A tryptophan on one strand of the ribosomal silencing factor RsfS, from Lentisphaerota, offers its broad ring to a helical minibinder of 65 residues. Every structure and outcome here is computed, and none has been confirmed by experiment.

Target sequence: MTASDLITQDPEALAHRCVEVCLEHKAVDILLFDVREKSILADFYLVCSGTSMPHIRALASGIRSAMLEEGLRPRGQDGEPDSRWIVLDYGVLMVHILDPERRGFYGLEQLWDDRKIVYRSDSAES

Starting binder: SIEEVLRRAVEKLRDLLERAKAEAERNGGLSKDYQEGFINDAKMIIMFYMSRLEEALEEEEEEQQ

The predicted pose of the binder on its target:
Amino acid sequence: MTASDLITQDPEALAHRCVEVCLEHKAVDILLFDVREKSILADFYLVCSGTSMPHIRALASGIRSAMLEEGLRPRGQDGEPDSRWIVLDYGVLMVHILDPERRGFYGLEQLWDDRKIVYRSDSAES
Amino acid sequence: SIEEVLRRAVEKLRDLLERAKAEAERNGGLSKDYQEGFINDAKMIIMFYMSRLEEALEEEEEEQQ
Repeated sequence: MTASDLITQDPEALAHRCVEVCLEHKAVDILLFDVREKSILADFYLVCSGTSMPHIRALASGIRSAMLEEGLRPRGQDGEPDSRWIVLDYGVLMVHILDPERRGFYGLEQLWDDRKIVYRSDSAES
Repeated sequence: SIEEVLRRAVEKLRDLLERAKAEAERNGGLSKDYQEGFINDAKMIIMFYMSRLEEALEEEEEEQQ
């Protein structure tokens, strides 16, 4: 059994690997929600921000590359490369990469109870 | 285009509904937790496609000049 087989059979490990990738690419305000036994679509929602469209693009590309190293391709992707909001669908993990303005306007992380947060990045400058 | 964004939005919401139906059939209905989650899943989809619609509408209006 390969490492990628173990990771795909353990969605929590996959989600935290994706958090590590976000950190490596300097994503802002990373939140990981454990929505198992609530969400119909996924086990985990990962929300993070890039500070520019090229940064959002680099985050999406970095995540895709890291997941491919684990033997995973997304089931789907929504949002154009130059969009302010990209969604990567890995089945058990849904990744939302968007700029802070869109994130603040829609308030998507407020949909889930804070008790569902299993990872939150530092607010940076400390 | 606006039309393409709307078609994808409908497709994603239909997929969510079909998955919720499958969950309900497996368990004899949706628990309160899954009902809340279904609503939040739908809200996430709607918010994303609202953002996409705004972008598409702006592009269409510019092309019509």

The binder's second helix runs from the target's loop at E37 to A42, past Y45 and L111, to that tryptophan, W85. Changes always refer to the binder, and each mutant is built on and compared with the best design so far.

Mutant 1: what do Y49R and A56V do? In the second helix, Y49 hydrogen-bonds to target D78, while A56 has no steady contact.

Prediction: The mutant comes out about level, and the starting design stays. R49 forms a salt bridge with D78 and V56 finds no partner, so one polar link seems to stand in for another.

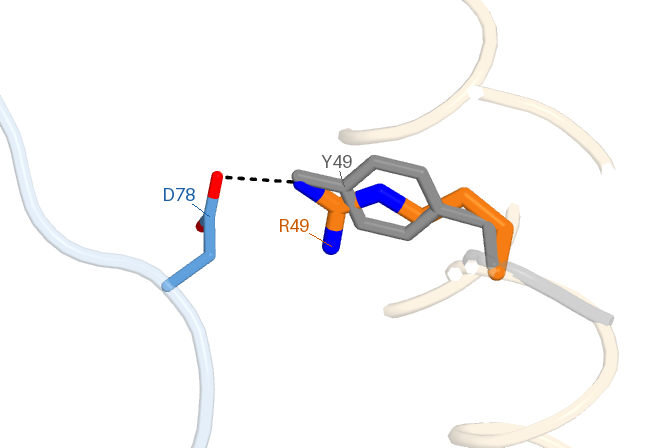
Y49R beside target D78, with the old side chain gray, the new one orange and target residues blue. Only one of the repeated predictions is pictured each time, with dashes for its possible hydrogen bonds; the description keeps to bonds found in a majority of the models.

Mutant 2: how does the binder fare with A20L, D33Y and D41K? A20, in the first helix, rests on target I40, and D33 grazes target E37 and K38. D41 hydrogen-bonds to target S39, Y45 and the backbone of target I40 and L41.

Prediction: It is predicted to bind far worse and is dropped. No reliable pose emerges. Lysine cannot accept hydrogen bonds as aspartate does, which makes D41K a suspect, though the other changes may contribute.

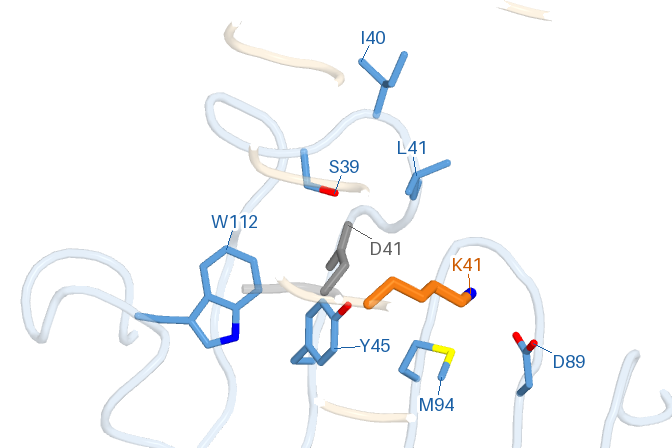
D41K with target S39, I40, L41 and Y45.

Mutant 3: what follows from D33L, E54Y and E55D? D33 brushes the target loop, E54 forms a salt bridge with target R102, and E55 lightly touches target S83, R84 and R102.

Prediction: Modelled binding is about the same, so nothing is kept. L33 and Y54 make only slight contact. D55 takes over the bridge to R102, perhaps compensating, although it sits near the like charge of target D82.

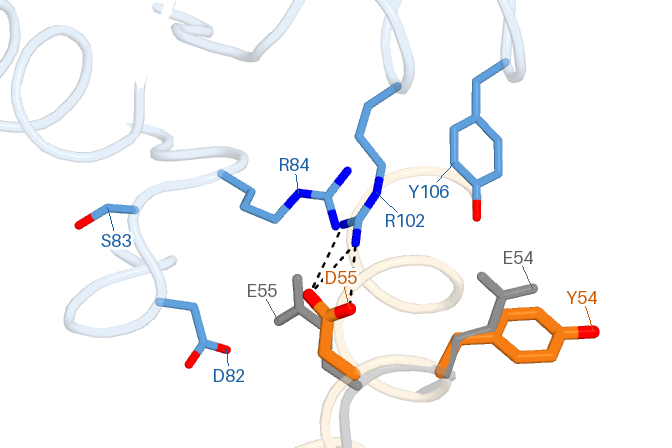
E55D and E54Y with target D82, R102 and Y106.

Mutant 4: what happens with E23L and A56V? E23, in the first helix, lies against target I40, and A56 has no regular partner.

Prediction: The pair is predicted to improve binding, and both changes carry forward. L23 only grazes target I40 and V56 has no steady contact, so contacts do not explain the gain. Removing a charge beside a hydrophobic residue may help.

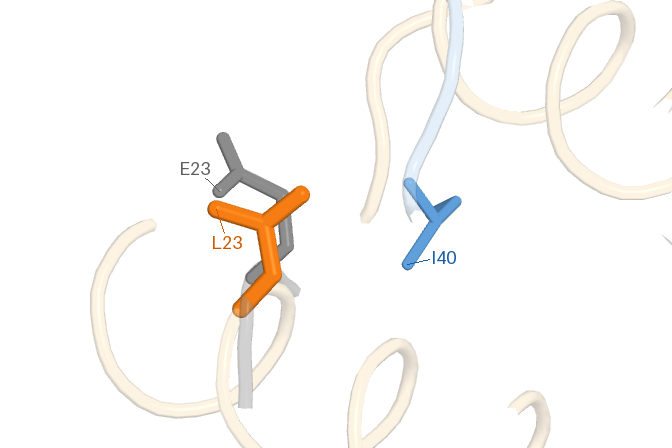
E23L beside target I40.

Mutant 5: how do L23S and Y49F compare? L23 skims target I40, and the hydroxyl of Y49 bonds to target D78.

Prediction: The mutant comes out about even and is not kept. S23 loses contact and F49 only brushes D78, suggesting that neither the leucine nor that hydrogen bond is essential.

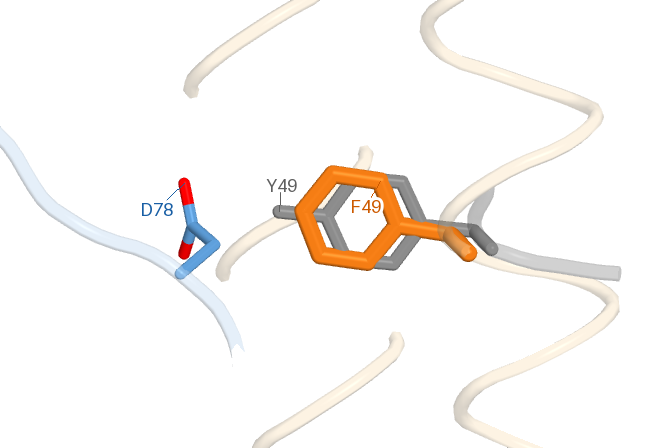
Y49F beside target D78.

Mutant 6: what is the effect of L23A, F48K and E55V? L23 grazes target I40, and F48 covers target D78, G79, W85 and V87. E55 now hydrogen-bonds to target S83 and the R84 backbone and pairs with R102.

Prediction: This mutant falls behind in the prediction and is set aside. A23 loses contact, and V55 merely rests against target D82. K48 forms a salt bridge with D82 and still reaches W85 and V87, but a charged chain probably suits that hydrophobic patch less than a ring. The lost bonds of E55 may also matter.

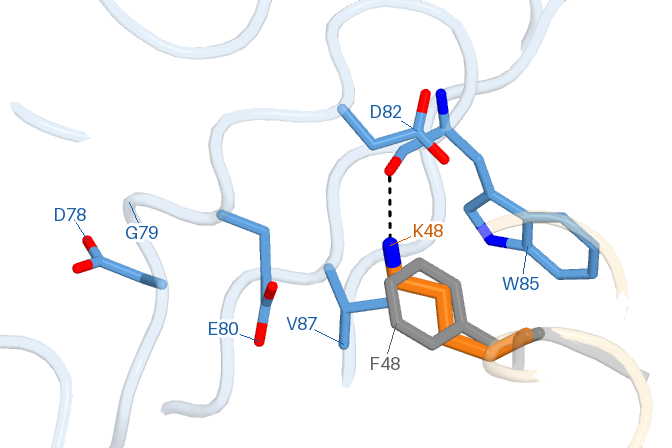
F48K with target D82, W85 and V87.

Mutant 7: what comes of S31T, F38L and D41E? S31, in a binder loop, has no steady contact, F38 leans on target I40, and D41 bonds to the target loop and Y45.

Prediction: Expected binding hardly moves, and none is adopted. T31 stays free and binder L38 still meets target I40. E41 keeps the hydrogen bonds and also reaches target W112, so either acid appears to fit.

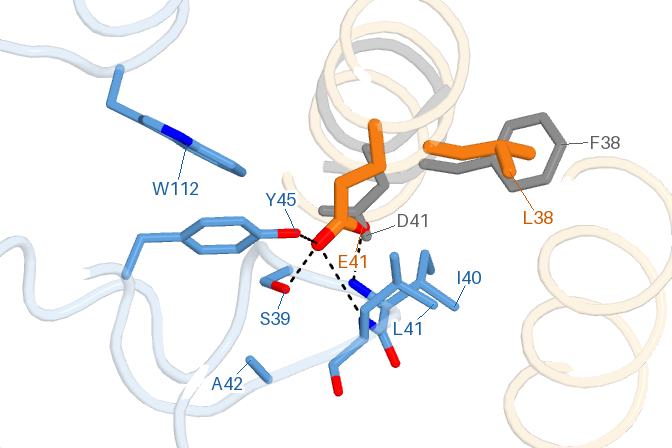
D41E and F38L with target S39, I40, Y45 and W112.

Mutant 8: what about Y34L, D41E and S51N? Y34 lies against target E37 and K38, and D41 holds the loop and Y45. S51 touches target W85 and Y106, bonding to the latter through backbone.

Prediction: The mutant is predicted to bind better, and all three changes stay. L34 contacts target K38 and I40, E41 again extends to W112, and N51 hydrogen-bonds to target R102. D41E brought no gain in mutant 7, which hints at the other changes or the combination.

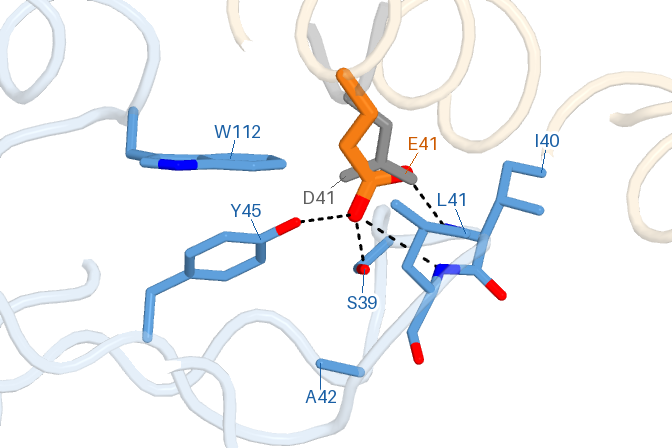
D41E with target S39, I40, L41, Y45 and W112.

Mutant 9: where do Y49N and N51W lead? Y49 touches and bonds to target D78. N51 sits against target W85 and Y106 and bonds to R102.

Prediction: Together they are predicted to impair binding and are discarded. N49 loses D78. W51 adds contact with target R84 but gives up the bond to R102, and binder E55 loses its salt bridge there too. The bulky ring may disturb this polar cluster.

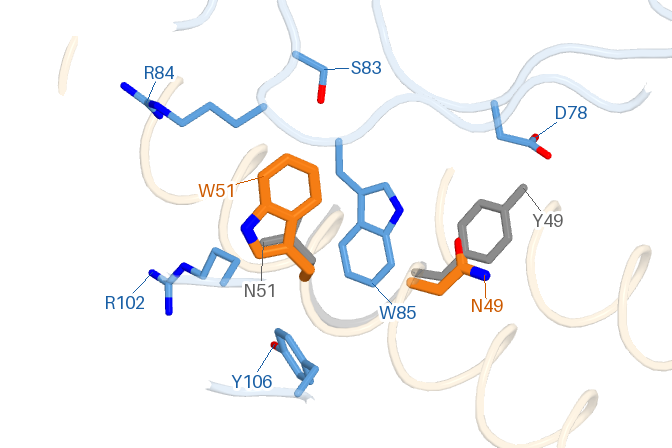
N51W and Y49N with target D78, W85, R102 and Y106.

Mutant 10: what do N40I and K43L do? N40 touches target L111 and W112 and hydrogen-bonds to the L111 backbone. K43 also lies against L111.

Prediction: The mutant comes out ahead in the prediction and becomes the best design so far. Binder I40 keeps both neighbours without the hydrogen bond, and L43 rests on L111. Nonpolar side chains probably suit this greasy patch, though the credit cannot be divided.

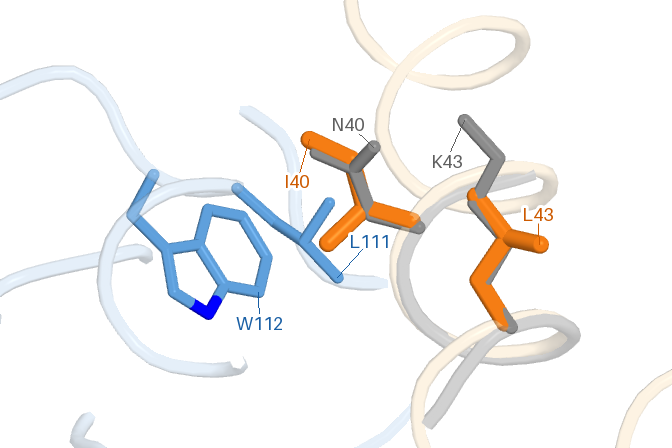
N40I and K43L with target L111 and W112.

Mutant 11: how does the binder respond to D33W, I40H and E54L? D33 touches target K38 near the like charge of E37, binder I40 covers target L111 and W112, and E54 grazes target Y106.

Prediction: It is predicted to bind worse, so the changes go. W33 and L54 keep similar contacts. H40 regains the bond to the L111 backbone but loses W112, which fits the idea that hydrophobic cover matters more here.

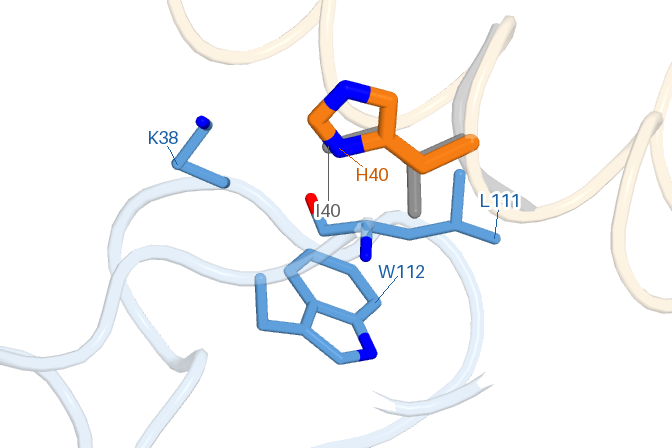
I40H with target L111 and W112.

Mutant 12: what results from I40L, N51D and R52V? Binder I40 meets target L111 and W112, N51 bonds to target R102 and Y106, and R52 lies against target S83.

Prediction: This mutant lands far behind in the prediction and is dropped. L40 keeps its partners and D51 makes a salt bridge with R102, but V52 loses contact. Binder L43 slips off target L111, and M47 off W85 and L108. That looser packing may outweigh the new bridge, though no single change can be blamed.

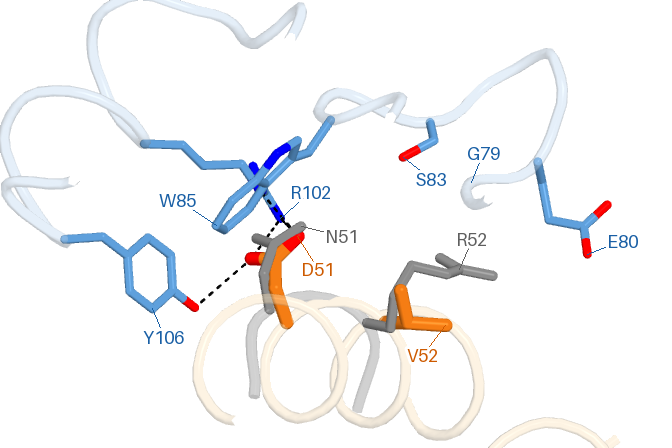
N51D and R52V with target S83, W85, R102 and Y106.

Mutant 13: what happens with M47G and N51H? M47 spans target W85, Y106, L108 and L111, next to the bonds N51 makes with R102 and Y106.

Prediction: The pair is predicted to impair binding and is not retained. H51 keeps those bonds and adds one to target S83, while G47 hardly reaches anything. Glycine probably leaves a hollow and may also loosen the helix.

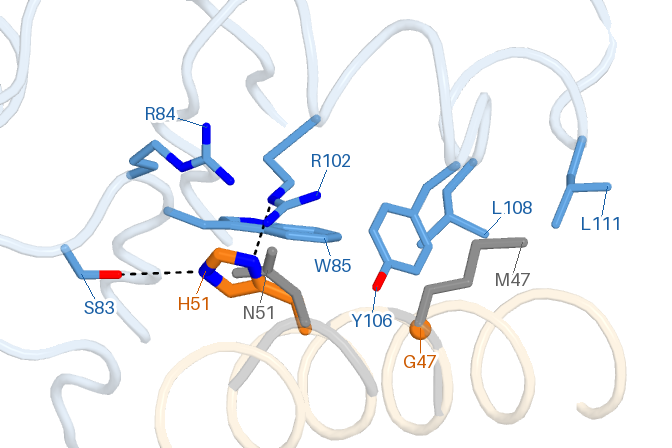
N51H and M47G with target S83, W85, R102, Y106 and L108.

Mutant 14: how do F38K, M47L and E59Y fare? F38 rests on target I40, M47 stretches from target W85 to L111, and E59 sits near the like charge of target D82.

Prediction: The mutant trails in the prediction and is set aside. Binder K38 still touches target I40, and Y59 has no steady partner. L47 keeps W85 and Y106 but misses L108 and L111, suggesting that methionine's reach matters.

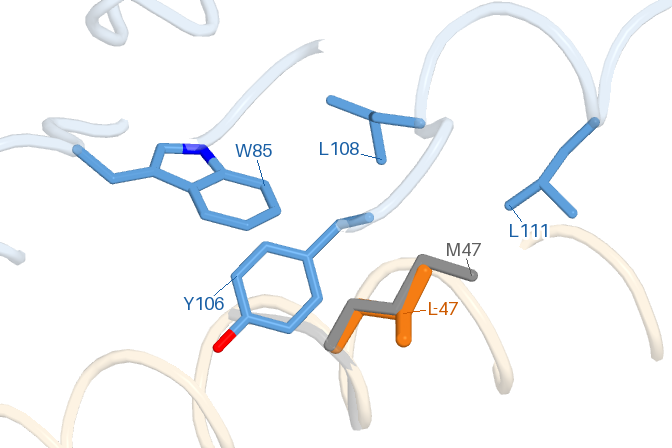
M47L with target W85, Y106, L108 and L111.

Mutant 15: what is the effect of M47L, N51L and E55D? M47 covers the hydrophobic patch, N51 bonds to target R102 and Y106, and E55 links target S83, R84 and R102.

Prediction: It is predicted to bind far worse and is discarded. L47 again misses L108 and L111, L51 makes no hydrogen bonds, and D55 keeps only the salt bridge. E55D was tolerated in mutant 3, on an earlier design, so the drop may reflect several losses together.

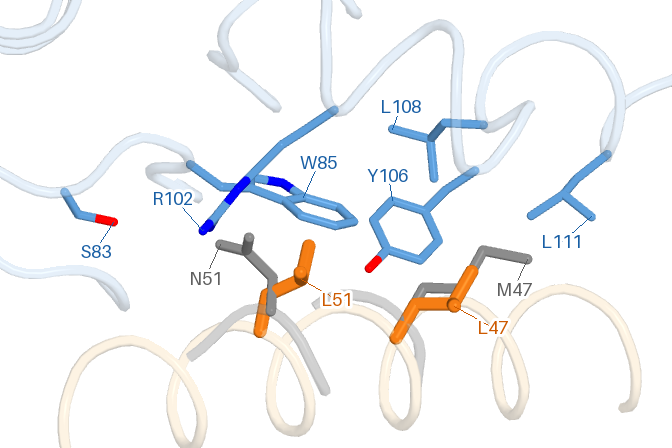
N51L and M47L with target W85, R102, Y106, L108 and L111.

Mutant 16: what follows from R8H, D33N and E55R? R8, in the first helix, pairs with target D78 and bonds to the Q77 backbone. D33 touches target K38, and E55 holds target S83, R84 and R102.

Prediction: The mutant comes out behind in the prediction and is not kept. N33 stays on K38, but H8 and R55 lose steady contact. Both lost salt bridges may count, and target R102 could repel an arginine at 55.

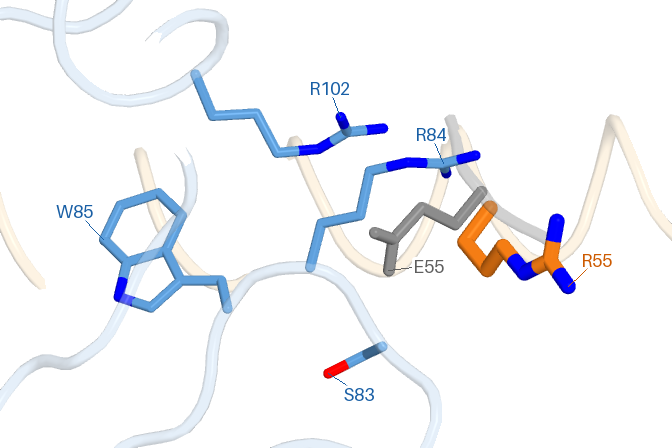
E55R with target S83, R84, W85 and R102.

The best design overall is mutant 10, carrying E23L, Y34L, N40I, D41E, K43L, S51N and A56V. It is predicted to bind far better than the start, with a confidently modelled interface.

Final binder: SIEEVLRRAVEKLRDLLERAKALAERNGGLSKDLQEGFIIEALMIIMFYMNRLEEVLEEEEEEQQ

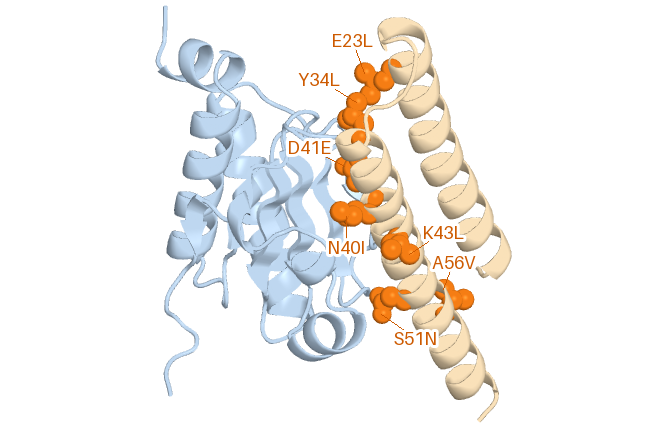
The final complex, with the target pale blue, the binder pale orange and the changed side chains as orange spheres.

The predictions favor a second helix with a hydrophobic middle: isoleucine at 40 and leucine at 43 against target L111, methionine at 44 against Y45 and H96, methionine at 47 reaching from W85 to L111, and phenylalanine at 48 over W85 and V87. Around it they favor polar anchors: an acid at 41 for the target loop and Y45, asparagine at 51 and glutamate at 55 for R102, and arginine at 8 for D78. Positions 23 and 49 look more forgiving.

Since changes came in groups, the cautions are inferences. The predictions argue against positive charge at binder positions 41, 48 and 55, shorter side chains at 47, histidine at 40, and bulky or nonpolar residues at 51. A new salt bridge or hydrogen bond does not seem to repay lost hydrophobic packing.